# A nanobody at the strand edge of a CheW-like domain

An arginine stands out from a loop of the target, a bacterial CheW-like domain-containing protein, offering both a positive charge and a flat face. Beside it runs an exposed strand, bordered by hydrophobic side chains. A nanobody covering this site is varied here by a script, and each design is compared with the best so far, called the reference. All structures come from modelling, and the effects on binding are predicted from those models rather than measured.

Target: MQEETKVTVIRISKRLFAVEIKFIREVLPLPKVTRLPNVEPQFYGVFNLRGRIIPLVDIAPVLGLGKQKVEDDFFVVICEVNGKISGLLTEKVLDMRILESELLRIPENDIEENMLPFISSVYKKGKSEPIFVLDMTAVFESSELNKYRFE

Starting nanobody: QVQLVETGGGLVQAGGSLRLSCAASGRLFSMSNMAWFRQAPGTEREFVALITWEGKTKYADSVKGRFVISRDNDKNMAYLQMNSLKSEDTAIYYCGANMRFDYDGLDQEDEYYYWGQGTQVTVSS

The predicted pose of the binder on its target:
């Protein structure tokens, strides 16, 4: 039968994105962050989550959308992909839902070119705002997020 | 954000029943795991019951078979039905919430980010 796609829907730079729940470990309000000086805009800082140091990243620059203005009411979506863990900064977490597979479409050239490598599908239901399903492996393996890990 | 308010506490005779309610504000209730903890004077908060956002439940051994946790996502409510109450159930009952998707350790109080103010349950003999 049709495969279930369970996601958490988040807002980044006025657009809706979906993260598949299988990659999510935790959603929490923005904690007290140790900021990282002199780094690329996608690297915001780190925080201690129960003894584990978690890097906080803004993926908006990775998607070609410009740096988010991080506010005190932001959320962090803690994701783990192939043993790599990072918290994604988001201005808003909307809900958790199941995306009907018949409403998922392959991304076309009508989405922003810089986003295309990081979107696995686009969800559209009637006249609602589209939801871009993130390819979390592509995001976590992007050169932008791995710039400092290979030094 | 999630704000939690407990209601339904009070004085009840041993053997009686009481239903606690936890009202949550905000859109994130359906993503939240909900738990009840209790604290008697001079003790640490102890786990009572939890219900995950998917509806899975767990109970402390001391309440198993007597207490039932449930949730109503349409009303943003979690409930604790307490039956066959005993004097040792006397405590302040707290509702807690988190948005963990890994369910290990959800019976630990430090896994919860949001707490209500508590409601007193007193069981008289």
């Amino acid at each position: 039968m049709q495969e279930e796609t369970k996601v958490t829907v988040i807002r980044i730079s006025k657009r809706l994105f979906a993260v598949e729940i299988k990659f999510i470990r935790e959603v929490l309000p923005l904690p007290k962050v140790t900021r990282l000086p002199n780094v690329e805009p996608q690297f915001y800082g780190v925080f201690n989550l129960r003894g584990r140091i978690i890097p906080l990243v803004d993926i908006a620059p990775v998607l070609g959308l410009g740096k988010q203005k991080v506010e005190d009411d932001f959320f962090v979506v803690i994701c783990e992909v192939n043993g790599k863990i990072s918290g994604l900064l988001t201005e808003k977490v909307l809900d958790m839902r199941i995306l009907e597979s018949e409403l998922l479409r392959i991304p076309e050239n009508d989405i922003e070119e810089n986003m295309l490598p990081f979107i696995s599908s686009v969800y559209k239901k009637g006249k609602s705002e589209p939801i871009f399903v993130l390819d979390m492996t592509a995001v976590f393996e992007s050169s932008e997020l791995n710039k400092y890990r290979f030094e | 954000q999630v704000q939690l308010v407990e209601t339904g506490g009070g004085l009840v005779q041993a053997g009686g029943s009481l239903r606690l309610s936890c009202a949550a504000s905000g859109r994130l209730f359906s993503m939240s795991n909900m738990a009840w903890f209790r604290q008697a004077p001079g003790t640490e908060r102890e786990f009572v019951a939890l219900i995950t956002w998917e509806g899975k439940t767990k109970y402390a051994d001391s309440v198993k078979g007597r207490f039932v946790i449930s949730r109503d996502n349409d009303k943003n409510m979690a409930y604790l039905q307490m039956n066959s109450l005993k004097s040792e159930d006397t405590a302040i009952y707290y509702c807690g919430a988190n948005m963990r998707f890994d369910y290990d350790g959800l019976d630990q109080e430090d896994e919860y980010y949001y707490w209500g103010q508590g409601t007193q349950v007193t069981v008289s003999s």

Numbering is sequential along each chain, not by an antibody scheme. The loop arginine is the target's R50. The binder's CDR3 pairs backbone to backbone with target R25 and V27, while CDR1 and CDR2 lie around target V93 to M96. Substitutions always refer to the binder.

## R27Y and W53M

Binder R27 in CDR1 has no lasting contact, while W53 in CDR2 rests on target M96. The change seems to do little to predicted binding, and the start remains the reference. Y27 also stays clear of the target and M53 keeps the contact, suggesting that it needs no large ring.

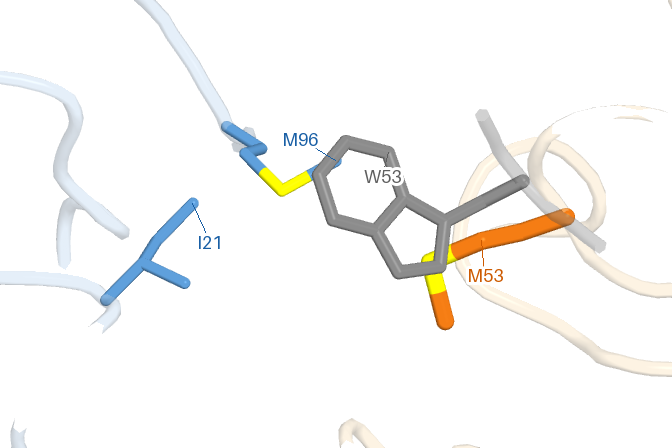
W53M near target I21 and M96, with the old side chain gray, the new one orange and target residues blue. In every panel, a dashed line is a polar contact in that particular model; the text goes by what most predictions agree on, which may be fewer bonds.

## W53M and D102Q

The substitution over target M96 returns, now with one at CDR3 residue D102, which only grazes target R25. Under this pair, predicted affinity moves upward, and the design becomes the reference. M53 again meets target M96, while Q102 lies against target R25 and hydrogen-bonds to the backbone of target I24. Since W53M came with no gain before, the longer, neutral glutamine is the likelier cause.

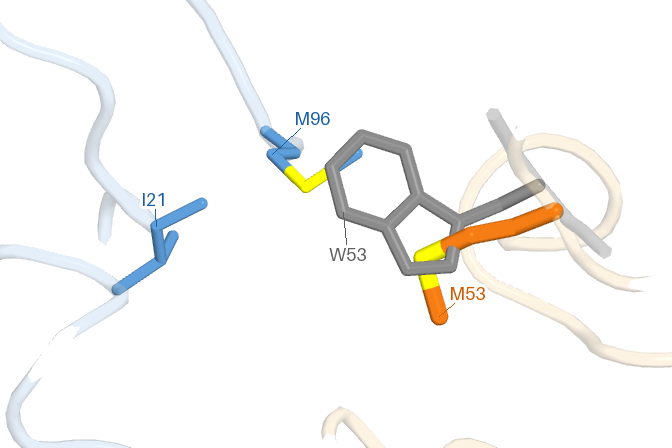
W53M beside target I21 and M96.

## R100N and E111F

In CDR3, R100 forms a salt bridge with target E26 but sits near the like charge of target R50, to which binder E111 is salt-bridged. Against the reference, this variant is predicted to bind tighter, and both substitutions are carried forward. N100 only brushes the target, and F111 lies on target R50. Relief of repulsion and a ring against the arginine may together outweigh the lost bridges.

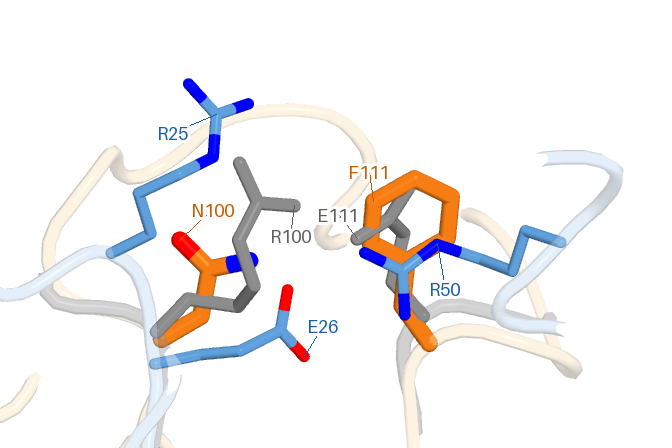
R100N and E111F among target R25, E26 and R50.

## Q102E and F111L

Binder Q102 contacts target I24 and R25, and F111 covers target R50. Once both are replaced, the binder is expected to grip far more loosely, so the reference stands. E102 trades its hydrogen bond for a salt bridge with target R25, and L111 still touches target R50. Losing the ring may matter, but the contacts do not explain so large a drop.

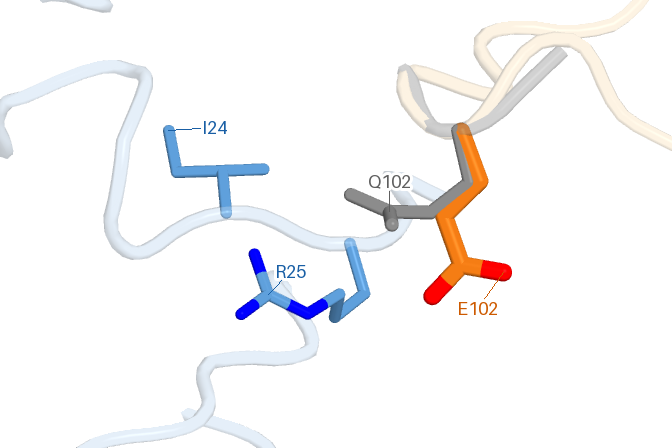
Q102E beside target I24 and R25.

## M99R and F101M

These CDR3 residues make the strand pairing: M99 with target V27, and F101 with target R25, its ring touching target I21, I24 and M96. The variant is predicted to be far less able to bind and is set aside. The backbone bonds survive, but M101 misses target I21 and M96, the pose shifts, and CDR1 loses contacts with target F75 and V93. Both the missing ring and a charge beside valine could unseat the loop.

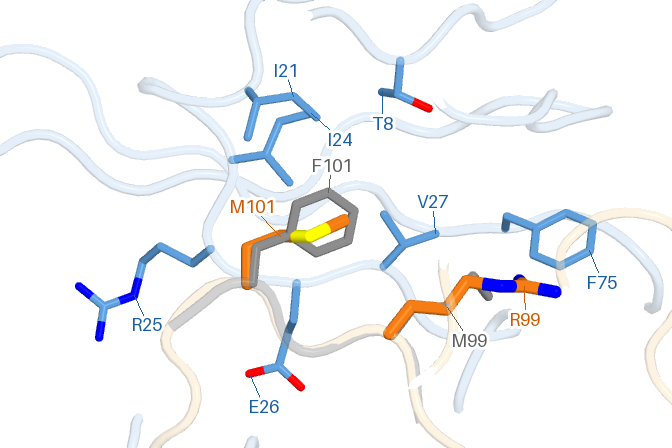
M99R and F101M along target I21, I24, R25, V27 and neighbors.

## F101G and D110E

Binder F101 sits among target I21, I24 and M96, and D110 leans on target R50. The change seems to hurt predicted binding severely and is not kept. The model finds no reliable placement for the binder. Glycine removes the hydrophobic side chain and loosens the backbone, a plausible cause, though D110E may contribute.

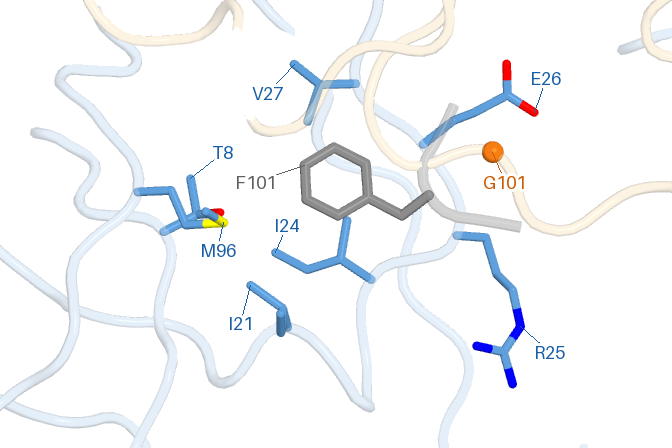
F101G amid target I21, I24, R25 and M96.

## F111I and Y113W

F111 rests on target R50, while Y113, also in CDR3, hydrogen-bonds to target E26 and lies over target L28 and P29. Under these substitutions, computed affinity hardly moves, and the reference stays. I111 scarcely reaches the arginine, whereas W113 keeps the tyrosine's contacts and adds target L49. A loss and a gain may cancel, or the ring at 111 may be dispensable.

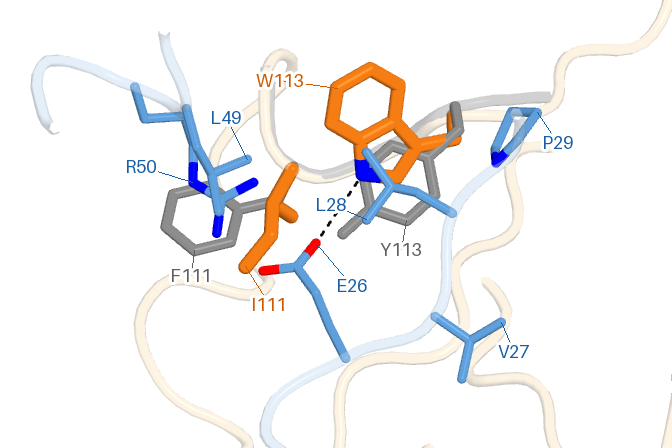
F111I and Y113W near target E26, L28, P29, L49 and R50.

## M31I and Y113M

M31 in CDR1 spans target V93, D95 and M96, and Y113 contacts target E26, L28 and P29. Compared with the reference, the variant is predicted to bind far more weakly and is dropped. I31 misses target V93, M113 retains only target L28, and binder F101 and D110 also lose contacts. Packing thins in separate places, so neither substitution can be singled out.

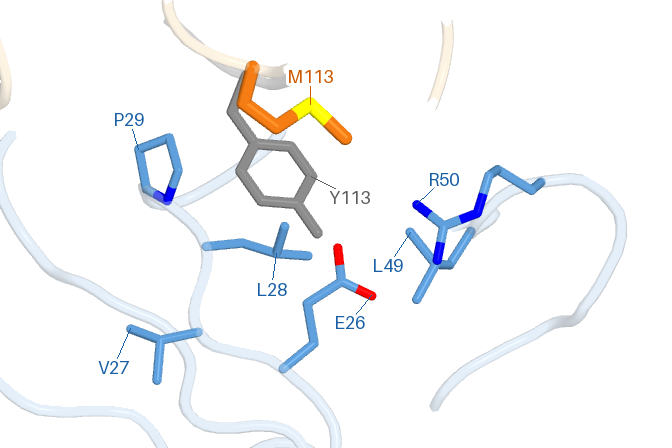
Y113M by target E26, L28 and P29.

## N100D and Y113R

Binder N100 skims target R25, E26 and R50, while Y113 bonds to that same glutamate. With these substitutions, the modelled grip is far looser, and the reference is unchanged. No convincing pose emerges. D100 may be repelled by target E26 and R113 by target R50, but this is conjecture.

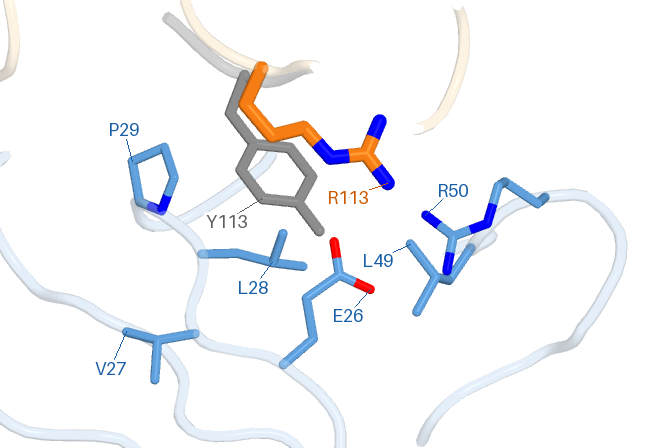
Y113R near target E26, L28, P29 and R50.

## Q102E and Y113H

Q102 lies along target I24 and R25, and Y113 along target E26, L28 and P29. The variant is expected to be about as able to bind, and is not adopted. H113 preserves the tyrosine's contacts. E102 bridges to target R25 but approaches the like charge of target E80, perhaps offsetting the benefit. Its tolerance here casts suspicion on F111L in the earlier pairing.

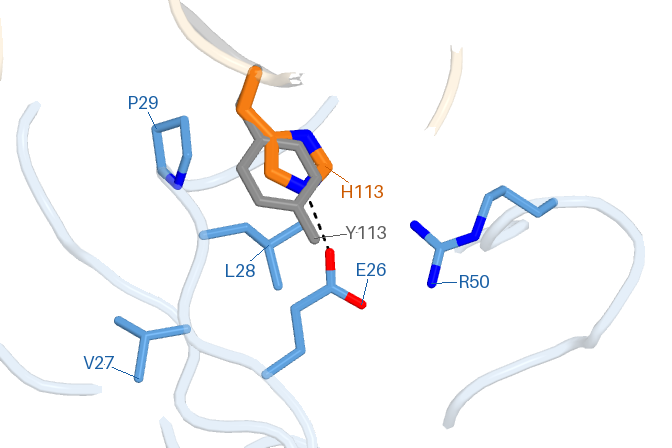
Y113H beside target E26, L28 and P29.

## K56I and Y113H

K56 in CDR2 has no regular partner, and Y113 bonds to target E26. The change seems to do nothing much to predicted binding, leaving the reference in place. I56 remains out of contact, and H113 again supplies the hydrogen bond and packing, so histidine looks a fair stand-in.

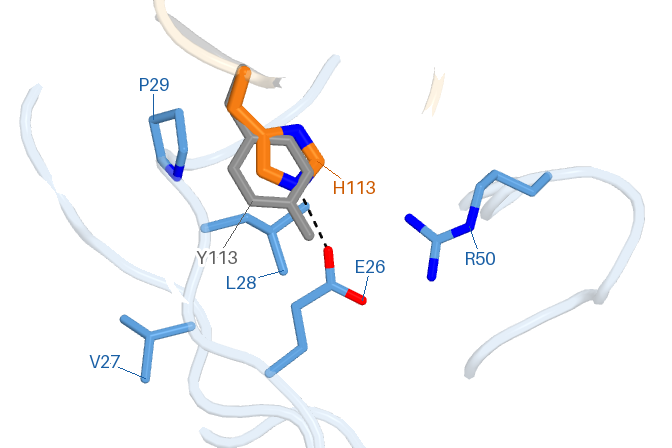
Y113H with target E26, L28, P29 and R50.

## S30P and Y114W

S30 in CDR1 makes no persistent contact, and Y114 in CDR3 rests on target P29. Under this pair, predicted affinity rises, giving a new reference. W114 reaches target F75 as well as P29, and binder Y113 gains a hydrogen bond to target R50. The larger ring probably covers more hydrophobic surface, though P30 could help by stiffening its loop without touching the target.

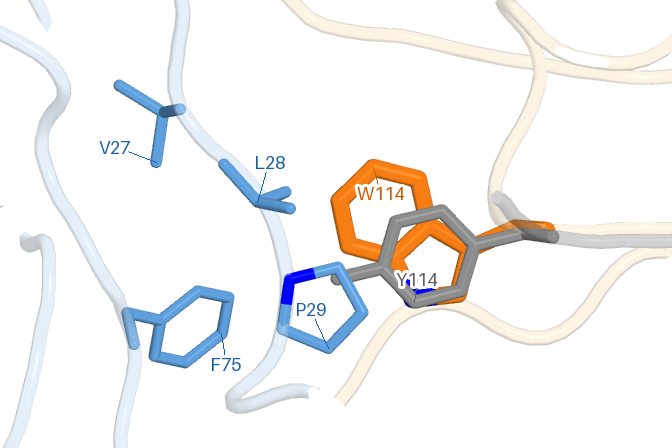
Y114W over target P29 and F75.

## F111W and W114L

F111 meets target R50, and W114 spans target P29 and F75. Set against the reference, the variant binds more weakly in the prediction and is not retained. W111 still lies on the arginine, but L114 loses steady contact and binder Y113 loses its hydrogen bonds. Leucine is probably too small to span this patch.

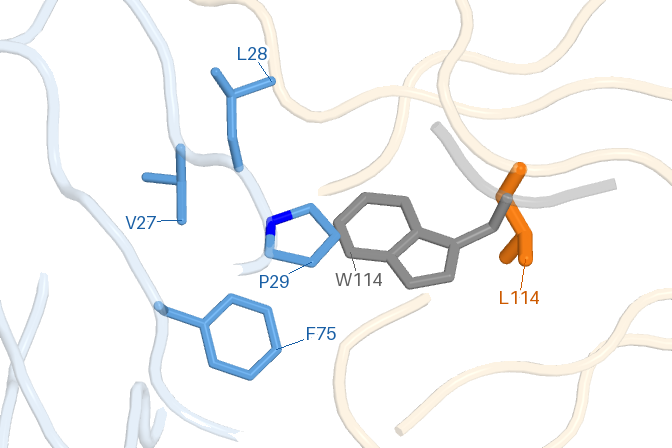
W114L near target P29 and F75.

## M99L and Q102D

M99 sits against target V27, and Q102 against target R25. Once these change, the binder is expected to hold more loosely, and the reference stands. L99 keeps the backbone bond and packing, D102 forms a salt bridge with target R25, and binder M31 loses target V93. The decline fits the earlier gain on replacing aspartate at 102, although leucine may share the cost.

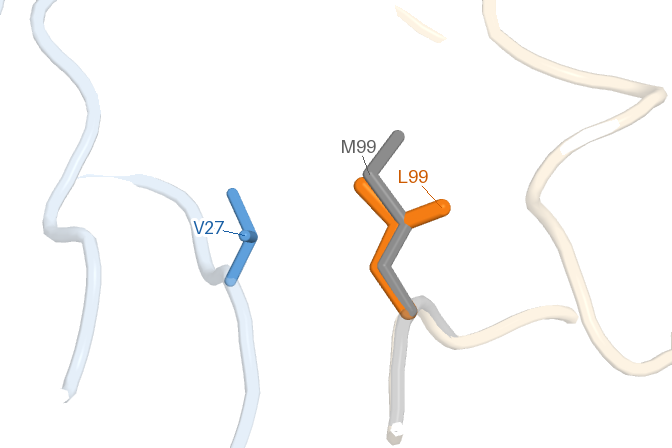
M99L against target V27.

## R27E and Y113T

Binder R27 lies near the like charge of target K92, and Y113 contacts target E26, L28, P29 and R50. The variant is thought to bind about as well, so nothing is carried forward. E27 just grazes target L94, and T113 keeps only target P29. Relieved repulsion may compensate, or the tyrosine's contacts may be worth less than they appear.

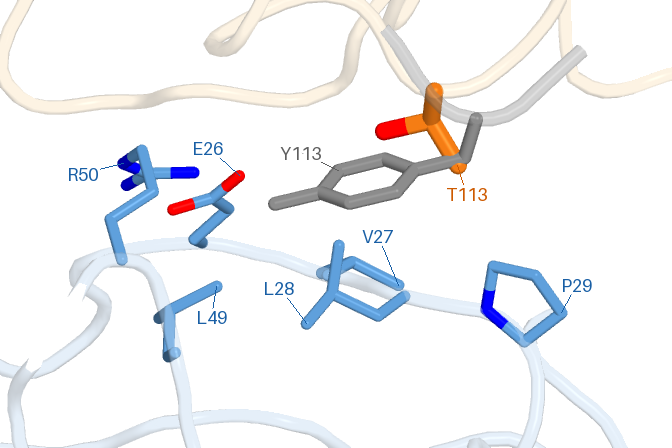
Y113T near target E26, L28, P29 and R50.

## L28Y and Y113H

The binder's L28 in CDR1 touches target F75 and V93, and Y113 bonds to target E26 and R50. The change seems to leave predicted binding level, and the reference remains. Y28 keeps both partners, so there appears to be room for a ring. H113 gives up the arginine bond at no evident net cost.

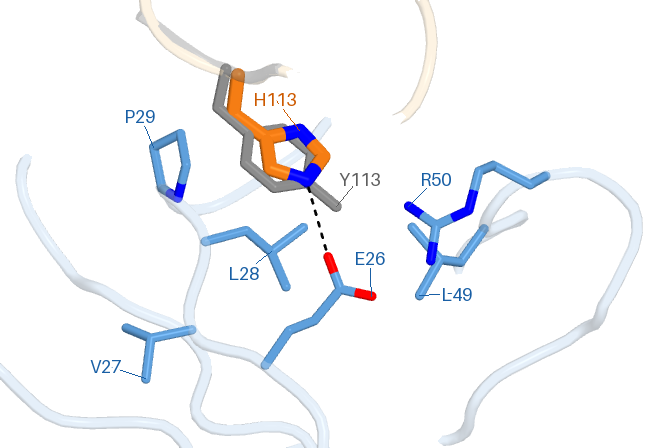
Y113H among target E26, L28, P29 and R50.

## M99T and F111I

M99 packs against target V27, and F111 against target R50. Under this pair, computed affinity falls steeply, and the design is set aside. T99 replaces side-chain packing with a hydrogen bond to the backbone of target V27, and I111 hardly meets the arginine. Because F111I was tolerated alongside Y113W, the short, polar threonine is the stronger suspect.

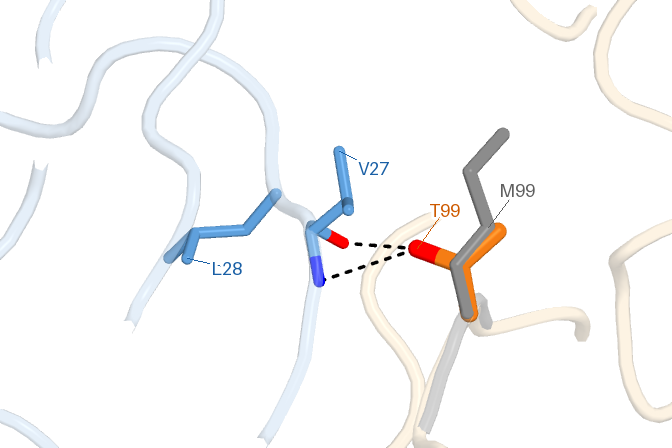
M99T beside target V27 and L28.

## What the target asks of a binder

The best design carries S30P, W53M, R100N, D102Q, E111F and Y114W. It has a confidently modelled interface and is predicted to bind far better than the start.

Final nanobody: QVQLVETGGGLVQAGGSLRLSCAASGRLFPMSNMAWFRQAPGTEREFVALITMEGKTKYADSVKGRFVISRDNDKNMAYLQMNSLKSEDTAIYYCGANMNFQYDGLDQEDFYYWWGQGTQVTVSS

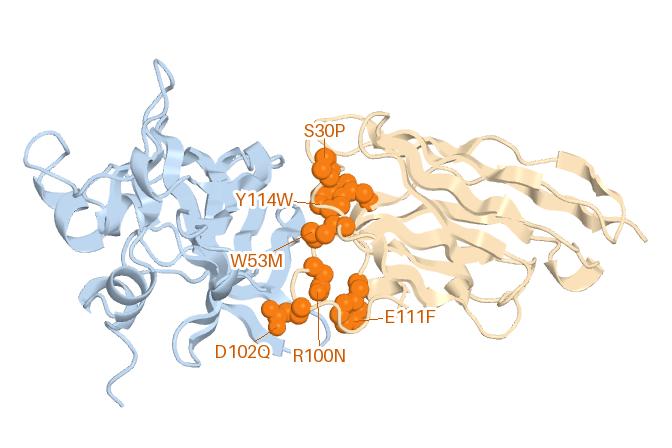
The final complex, with the target pale blue, the binder pale orange and side chains that differ from the start as orange spheres.

The predictions favor a CDR3 paired with the target's strand edge, with methionine at binder position 99 against target V27 and phenylalanine at 101 against target I21 and I24. Every design altering either fares worse, though always with a second substitution present. Around this core they favor neutral amides at 100 and 102, phenylalanine at 111 on target R50, and tryptophan at 114 across target P29 and F75. Binder M31 and M53 supply hydrophobic cover for target M96.

Binder positions 27, 28 and 56 appear permissive, and 113 accepts tyrosine, histidine, tryptophan or threonine, while designs with methionine or arginine there fare poorly. The predictions argue against shrinking the side chains at 101 and 114, placing polar or charged groups at 99, and adding charge merely to make a salt bridge.